# Designing a minibinder against a MarR family regulator

The target was a MarR family winged helix-turn-helix transcriptional regulator from an Omnitrophica bacterium.

Target sequence: MRNAEVNMATIDAITKEISIMVPKIARHAHAGTFSKINITPAQILMLIFIKNHGQCKLKTLAKERKISPPTATGLIDRLVKGSYVKRGSDPEDRRVVMVSLTKKGENVVGRHLGAIQDLWKGVLIKLSQKEQEQYLHILRKIVAILSSEDMSYGGRRPT

Starting binder: DEEEDEEDEEELELIEEFLNSPDGNTAWQAYHIGTSLNTALDIMKEKDKKGDKKAEKREKELQKIINAFYNLFEEKIDDYLKRKR

Predicted starting complex, target first:
Amino acid sequence: MRNAEVNMATIDAITKEISIMVPKIARHAHAGTFSKINITPAQILMLIFIKNHGQCKLKTLAKERKISPPTATGLIDRLVKGSYVKRGSDPEDRRVVMVSLTKKGENVVGRHLGAIQDLWKGVLIKLSQKEQEQYLHILRKIVAILSSEDMSYGGRRPT
Amino acid sequence: DEEEDEEDEEELELIEEFLNSPDGNTAWQAYHIGTSLNTALDIMKEKDKKGDKKAEKREKELQKIINAFYNLFEEKIDDYLKRKR
């Protein structure tokens, strides 16, 4: 039962170390990413969202991203102008705006996420197989905890 | 020499400035967590069989978590940009 005695003080120390280490990892992984591809964070996140959902309704994008429809339309307009996204309509209701990635949009998202995957592959290959399995195991546990919901994350106070 | 390119470069400079400051640490953490989970989602989709409803539910739940972290990242950037203008 030693873990019960290693309580909040130890968790506080680990949290502080993570707060120092995570920015270092993030900066190493992401520094210059947006400037290099000349795409804003809002734009790349919209592309990733569309990639993950496939062809979808613009209203669905706005709702799931928790942004206003005018904001979503503005982002989509810029992405269409850049040829990353294409617009269409629902054959059964021409007022419904559908969006999907172009080949260019797929390529830029793939390169962006691929570079991050390559970083992690480079890190993981330098770890033992046991360490690799532990890393994945911990991540799965974290996802399960976050997915159980309740007052788990976001950091915002509702009001 | 286009004016739109100059404006985009200026906005990206402000965003990078924010992200390199201590105020940007939370935003970076959110982005990194979201992106790491997005990598996990890609692996999950590669292993899952299409048409498996249980697998699709897990993928959708993970996507909601990814979106929450990306939304936090965006909110922090938007707050900074509004204050600098």
């Amino acid at each position: 039962m030693r873990n019960a005695e290693v309580n909040m003080a130890t968790i506080d120390a680990i949290t502080k170390e993570i707060s120092i280490m995570v920015p270092k990892i993030a900066r190493h992984a992401h520094a210059g990413t947006f400037s290099k591809i000349n795409i804003t964070p809002a734009q790349i996140l919209m592309l990733i969202f569309i990639k993950n959902h496939g062809q979808c309704k613009l209203k669905t994008l706005a709702k799931e991203r928790k942004i206003s429809p005018p904001t979503a339309t503005g982002l989509i307009d810029r992405l269409v102008k850049g040829s990353y996204v294409k617009r269409g309509s629902d054959p059964e209701d021409r007022r419904v705006v559908m969006v999907s990635l172009t080949k260019k949009g797929e390529n830029v998202v793939g390169r962006h996420l691929g570079a991050i995957q390559d970083l992690w592959k480079g890190v993981l290959i330098k770890l033992s197989q046991k360490e690799q399995e532990q890393y994945l195991h911990i991540l799965r546990k974290i996802v399960a905890i976050l997915s159980s919901e309740d007052m788990s994350y976001g950091g915002r106070r509702p009001t | 020499d286009e004016e739109e390119d100059e404006e985009d470069e200026e906005e990206l400079e402000l965003i990078e400035e924010f992200l390199n400051s201590p105020d940007g640490n939370t935003a970076w953490q959110a982005y990194h967590i979201g992106t790491s989970l997005n990598t996990a989602l890609d692996i999950m989709k590669e292993k899952d069989k299409k048409g498996d409803k249980k697998a699709e539910k897990r993928e959708k739940e993970l996507q909601k978590i990814i979106n929450a972290f990306y939304n936090l990242f965006e909110e922090k950037i938007d707050d900074y940009l509004k204050r600098k203008r």

Every structure and outcome here came from computation, not from measurement.

## The first helix and the rim

The first mutant, E4Q with I15R, was predicted to be deleterious. Binder Ile15 had rested against target Pro41, and the mutant could not be placed reliably. Arginine may have suited that nonpolar contact poorly, though E4Q could have contributed. The starting design remained the current lead.

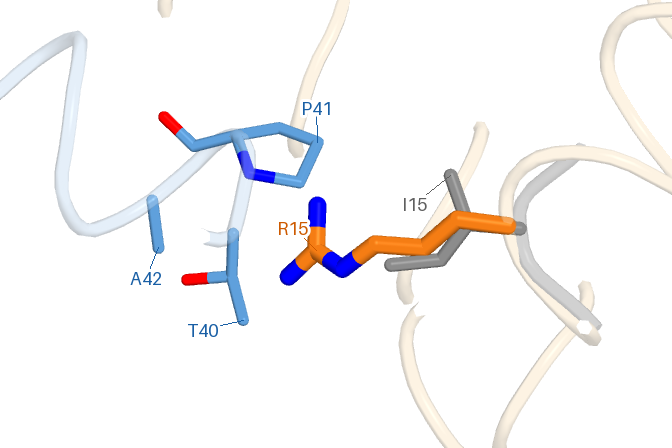
I15R near target Thr40, Pro41 and Ala42, overlaid on the earlier pose, with the old side chain gray, the new one orange and the target blue. Each close-up shows one of several predicted models, with close polar atoms joined by dashes; a bond that most other predictions lack is treated as absent in the text.

With E9K, I15S and A68H, computed binding went down, and the pose was again uncertain. Of the three binder residues replaced, only Ile15 had held a steady contact, which pointed to the loss of its nonpolar surface against target Pro41.

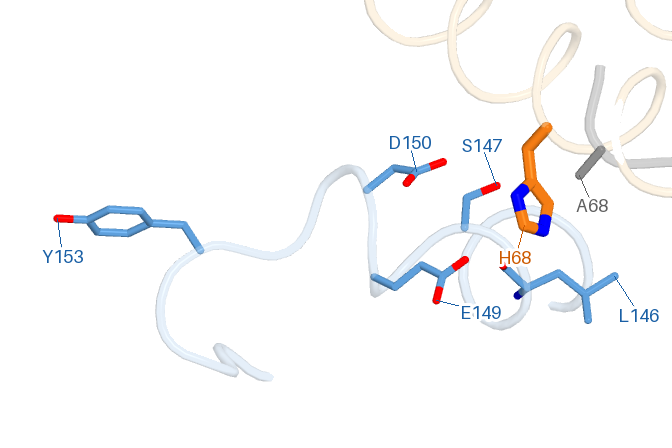
A68H near target Leu146, Ser147, Glu149, Asp150 and Tyr153.

D5T, D8E and Q63M together were expected to enhance affinity, and this mutant became the current lead. The binder's longer Glu8 reached target Arg78 to form a salt bridge. Met63 exchanged a hydrogen bond to target Asn52 for packing against Asn52 and His53, while Thr5 made no lasting contact. Either new interaction could have helped.

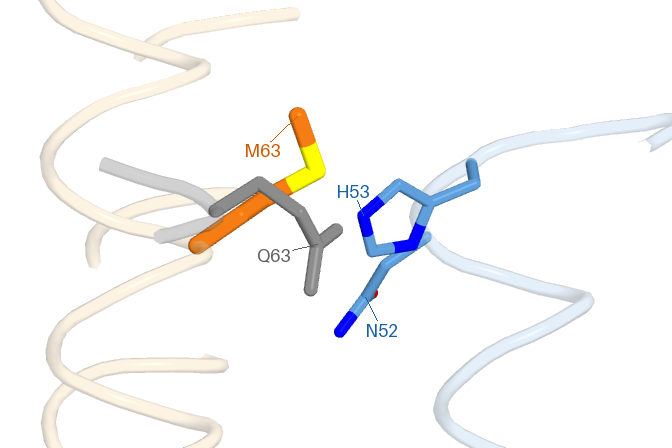
Q63M beside target Asn52 and His53.

Combining D1M, L12D and L41I was predicted to destabilize the complex severely, leaving no dependable pose. Binder Asp1 had paired with target Lys81, Leu12 had lain against Thr40, and Leu41 against Asn52. Putting a charge in place of a packed leucine was a plausible cause, but was not tested alone.

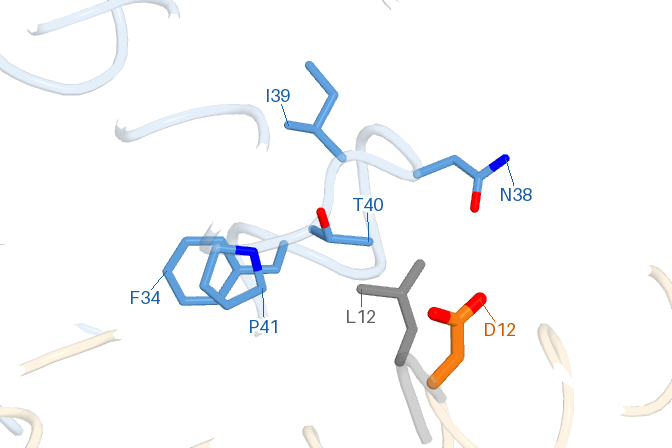
L12D overlaid on the earlier pose, near target Phe34, Asn38, Thr40 and Pro41.

## The aromatic contacts and their neighbors

The W28I and Y70L mutant was expected to be a stronger binder and took over as the current lead. Ile28 kept the contacts with target Ala26 and His30 and added Arg27, while Leu70 still covered target Leu45 and Ile48. Binder Glu16 also gained hydrogen bonds to the backbone of target Gly32 and Thr33. Smaller side chains may have let the surfaces settle together.

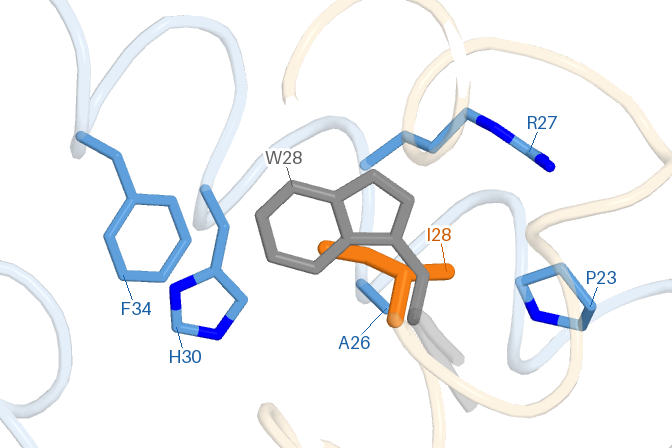
W28I among target Pro23, Ala26, Arg27, His30 and Phe34.

F73Y alone was expected to reduce affinity. Binder Phe73 had nestled against target Phe34, Pro41 and Leu45. Tyrosine lost Phe34, as did binder Leu12, and the binder's salt bridges to target Arg78 and Lys81 from Glu4 and Asp1 disappeared. This greasy patch apparently accommodated the added hydroxyl poorly.

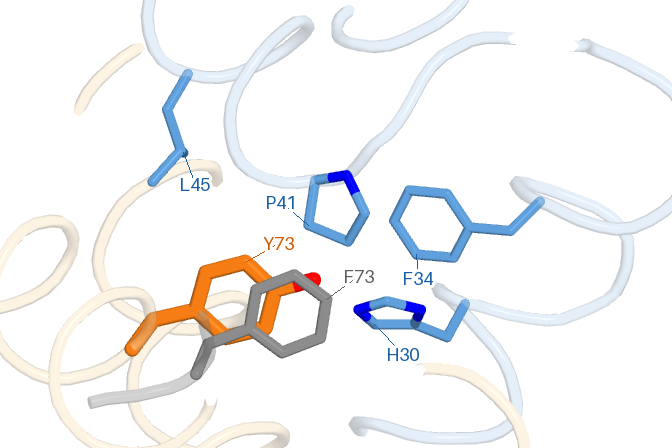
F73Y near target His30, Phe34, Pro41 and Leu45.

For I65L with F73L, computed binding fell sharply, and no reliable pose emerged. Binder Ile65 had touched target Leu146, so two hydrophobic contacts changed shape at once. Considered alongside the tyrosine result, this suggested that position 73 needed phenylalanine's particular fit, although I65L might have shared the blame.

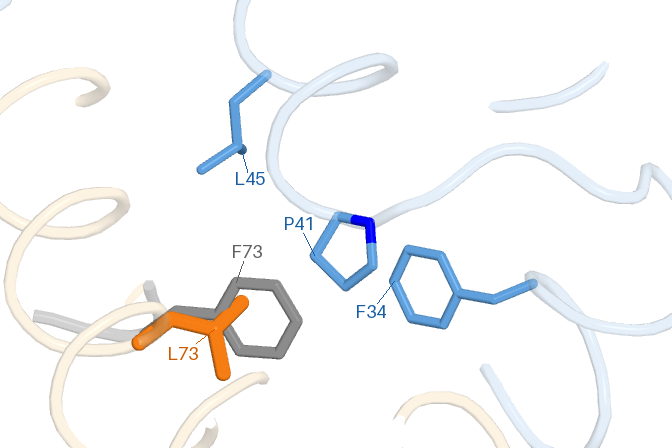
F73L overlaid on the earlier pose, with target Phe34, Pro41 and Leu45.

The single mutation E74A was predicted to be beneficial and was carried forward. Binder Glu74 had formed a salt bridge with target Arg65, but had also pressed against nonpolar Ala42 and Leu45. Alanine only grazed the target, while binder Asn67, Leu70 and Asn71 gained contacts with target Glu64, Phe49 and Arg65, respectively. The salt bridge may have been worth less than the room its removal provided.

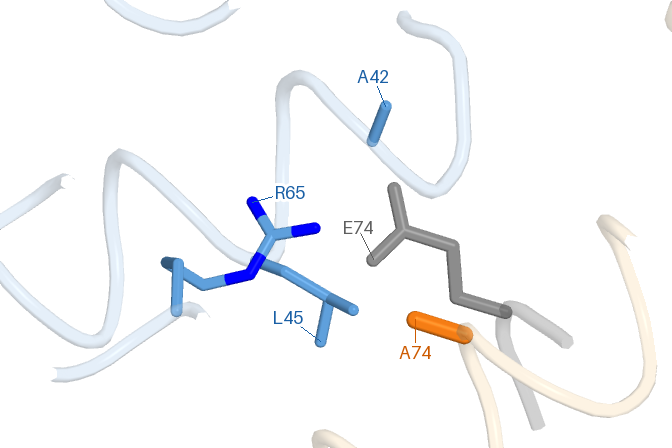
E74A beside target Ala42, Leu45 and Arg65.

## The amino terminus and the polar contacts

D1S was predicted to be neutral, so the current lead stood. Binder Asp1 had no stable partner by then, and serine merely brushed target Arg78 and Lys81, as one might expect of a loose chain end.

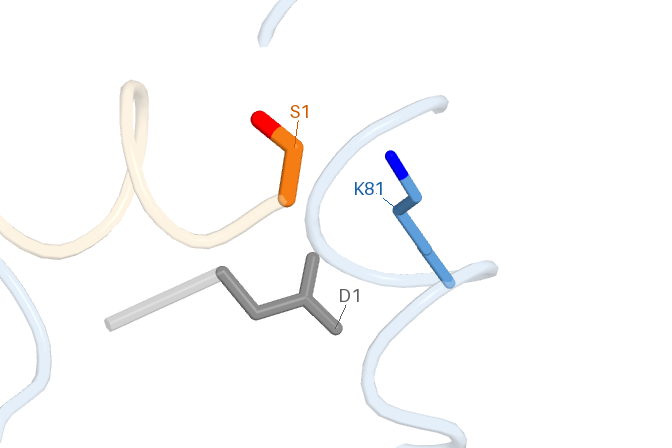
D1S near target Lys81.

A mutant carrying E16L, N25G and I66L was expected to be a much weaker binder. Its Glu16 had hydrogen-bonded to the target backbone from Gly32 through Ser35, which a leucine side chain cannot do. Gly25 gave up the hydrogen bond to target Arg27, while position 66 stayed marginal. The lost polar anchors were the likely cost.

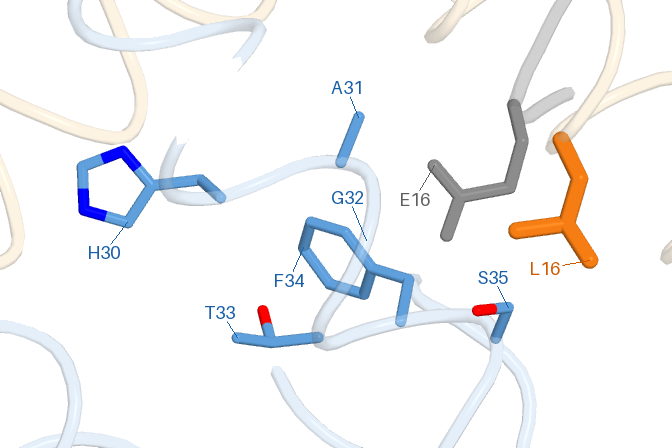
E16L alongside the target stretch from His30 to Ser35.

I15Y with N67Y was predicted to destabilize the complex. Binder Tyr15 touched target Thr40 as well as Pro41, and Tyr67 traded a hydrogen bond with target Glu64 for one with His53. However, binder Glu8 lost target Arg78, and Glu16 lost Gly32. The larger rings may have displaced useful contacts nearby.

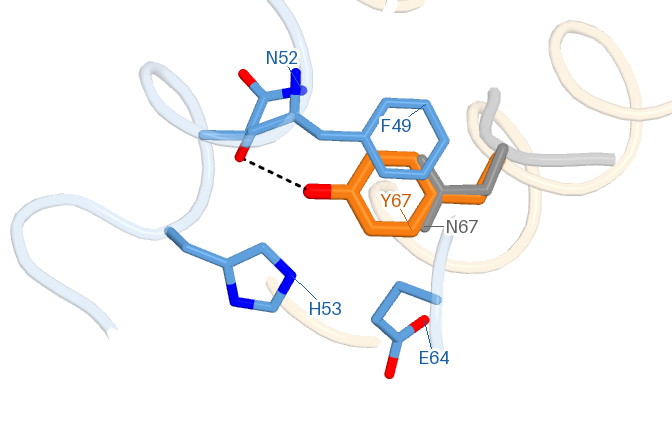
N67Y among target Phe49, Asn52, His53 and Glu64.

## The central helix and its surroundings

Under L12D, Y31K and D42E, computed binding dropped steeply, with no trustworthy pose. Binder Tyr31 had packed against target His30, Phe34, Leu45 and His112, also hydrogen-bonding to the last. Leu12 had covered target Phe34, Asn38 and Thr40, and Asp42 had paired with Lys51. The charges introduced at two packed positions probably mattered more than lengthening the acid.

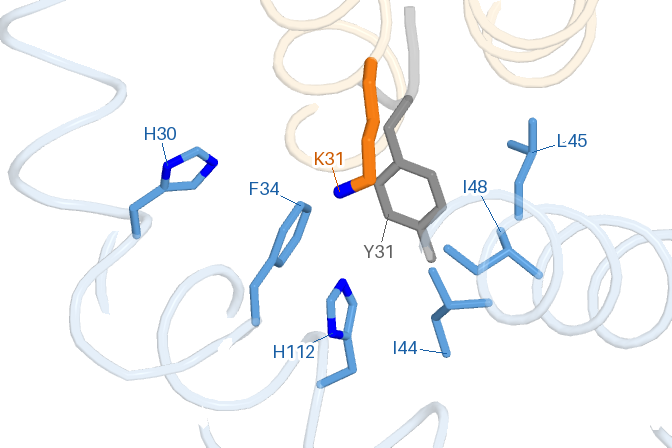
Y31K among target His30, Phe34, Ile44, Leu45, Ile48 and His112.

D1S, N25D and H32F were jointly predicted to stabilize the complex, and all three entered the current lead. Binder Asp25 turned the hydrogen bond with target Arg27 into a salt bridge. Phe32 gave up a hydrogen bond to target His30 but spread beyond Ala26 and His30 to Ile25, Ala29, Ile116 and Trp120, a largely nonpolar pocket. Since D1S alone had been neutral, the other two probably supplied the gain.

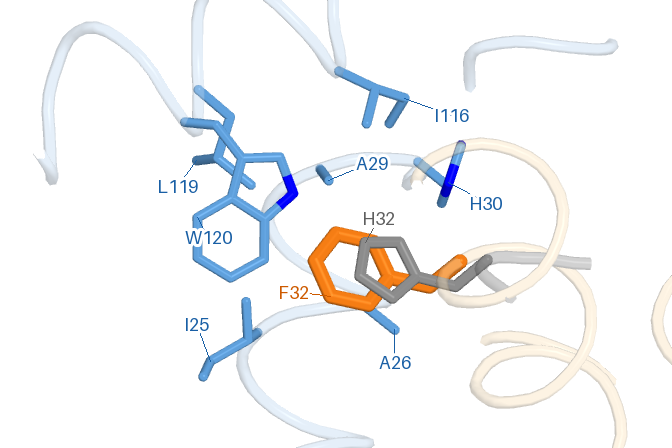
H32F surrounded by target Ile25, Ala26, Ala29, His30, Ile116, Leu119 and Trp120.

With E4L, computed binding went up, and the mutation was kept. Binder position 4 surrendered a salt bridge with target Arg78 and leaned on Asn38 instead. The backbone of binder Glu3 now hydrogen-bonded to Arg78, Glu8 reached target Gln43, and Ser36 met target Trp120. Leucine may have seated the terminal loop more favorably.

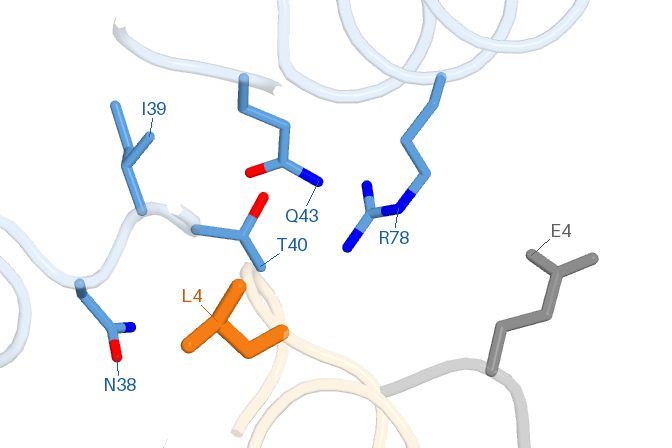
E4L near target Asn38, Thr40, Gln43 and Arg78, with the old binder overlaid on the new pose.

N38K was expected to reduce affinity. Like asparagine, the binder's new lysine hydrogen-bonded to target Asn52 and touched Leu113. Yet binder Asp42 lost its salt bridge to target Lys51, Lys45 lost the Asn52 backbone, and Met63 lost His53. A long, positive side chain near Lys51 may have unsettled this network.

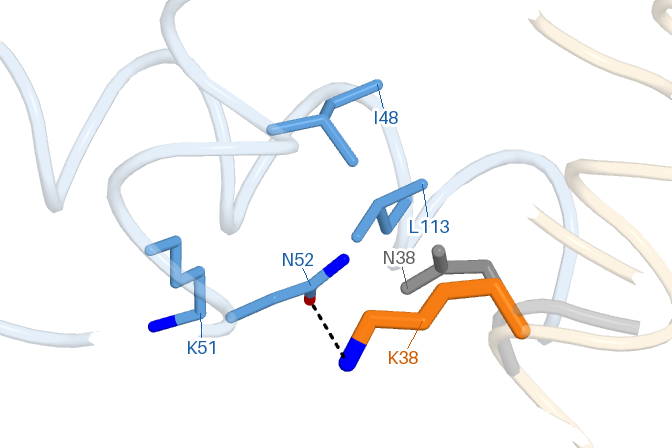
N38K near target Ile48, Lys51, Asn52 and Leu113.

## Around Phe34, Ala26 and Leu45 of the target

E16K, L19E and L70D were predicted to be highly deleterious, and the complex lacked a credible pose. The charge was reversed at binder Glu16, which had hydrogen-bonded to target Ser35. Acids also replaced Leu19, against target Phe34, and Leu70, against Leu45 and Phe49. Any of these could have been damaging.

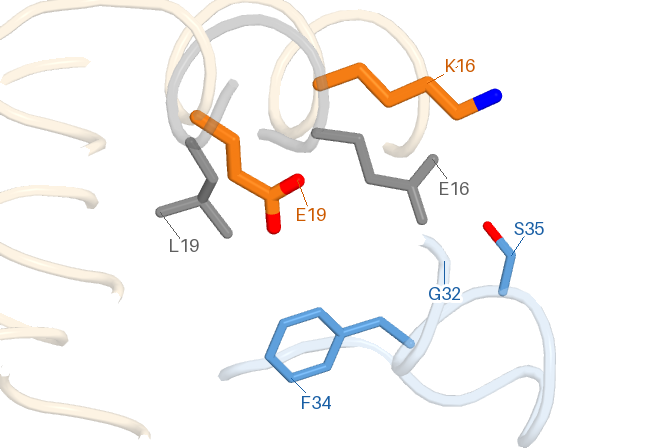
L19E and E16K overlaid on the earlier pose, near target Gly32, Phe34 and Ser35.

The L12P, F32Y and E75G mutant was expected to bind far more weakly. Binder Pro12 lost target Phe34 and Ser35, and neighboring contacts loosened, consistent with proline distorting the first helix. Tyr32 touched target Ile116 but lost Ile25 and Trp120. Position 75 had no steady contact either way, though glycine could have weakened its helix.

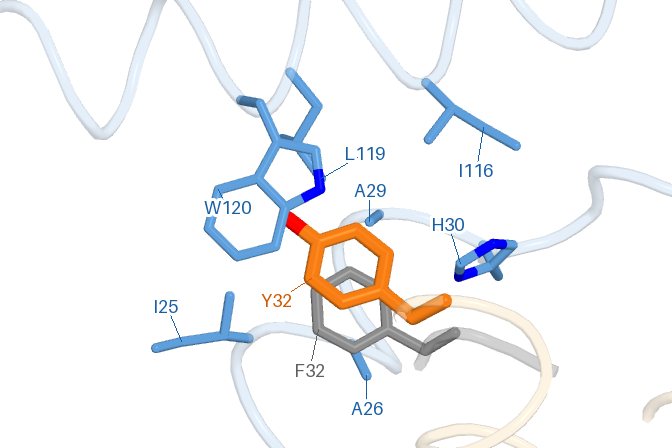
F32Y among target Ile25, Ala26, Ala29, His30, Ile116, Leu119 and Trp120.

I28Y, Q29I and L70I were expected to reduce affinity greatly. Binder positions 28 and 29 kept their partners, so their contacts explained little. Ile70 retained target Leu45 but lost Phe49, while binder Ser36 and Ile65 lost target Trp120 and Leu146. Renewed bulk at 28 or different branching at 70 may have shifted the fit.

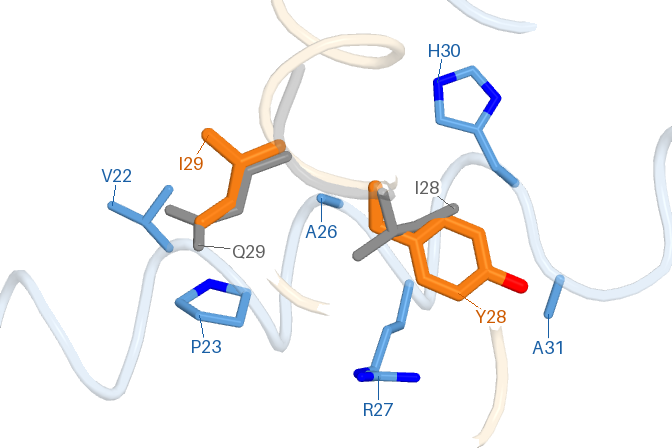
I28Y and Q29I near target Val22, Pro23, Ala26, Arg27, His30 and Ala31.

## What the target wants

The best design was the lead that emerged from E4L. It carried D1S, E4L, D5T, D8E, N25D, W28I, H32F, Q63M, Y70L and E74A, had a confidently modelled interface, and was predicted to bind far better than the start.

Final binder: SEELTEEEEEELELIEEFLNSPDGDTAIQAYFIGTSLNTALDIMKEKDKKGDKKAEKREKELMKIINAFLNLFAEKIDDYLKRKR

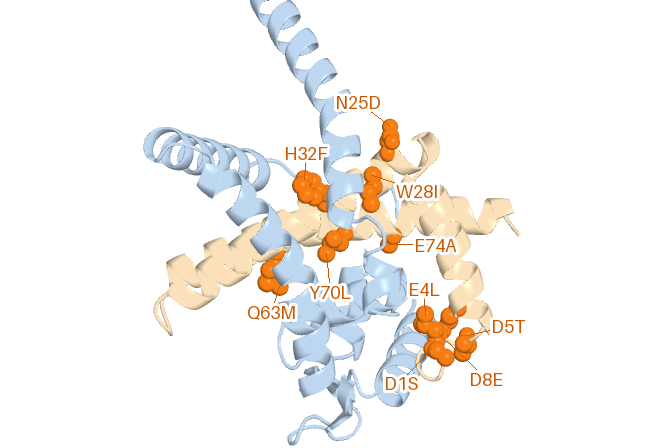
The final complex, with the target pale blue, the binder pale orange and side chains that differ from the start as orange spheres.

The predictions favored a closely fitted nonpolar center. Binder Leu12, Ile15, Leu19, Tyr31, Leu70 and Phe73 covered the target surface formed by Phe34, Pro41, Leu45 and Phe49. Phe32 filled the pocket by target Ile25 and Trp120, with a compact Ile28 beside it.

Around that center, they favored acids at binder positions 8, 16, 25 and 42, facing target Arg78, Ser35, Arg27 and Lys51, respectively. The best design also had methionine at 63, though this mutation, like many others, was tested only in combination. Single mutations gave the clearest guidance for the binder: leucine at 4, asparagine at 38, phenylalanine at 73 and alanine at 74.

The predictions argued against charges at packed nonpolar positions, proline within the first helix, and hydroxyls added to well-fitted phenylalanines. They also cautioned against preserving every salt bridge, since computed binding rose twice when one was given up and other contacts formed nearby.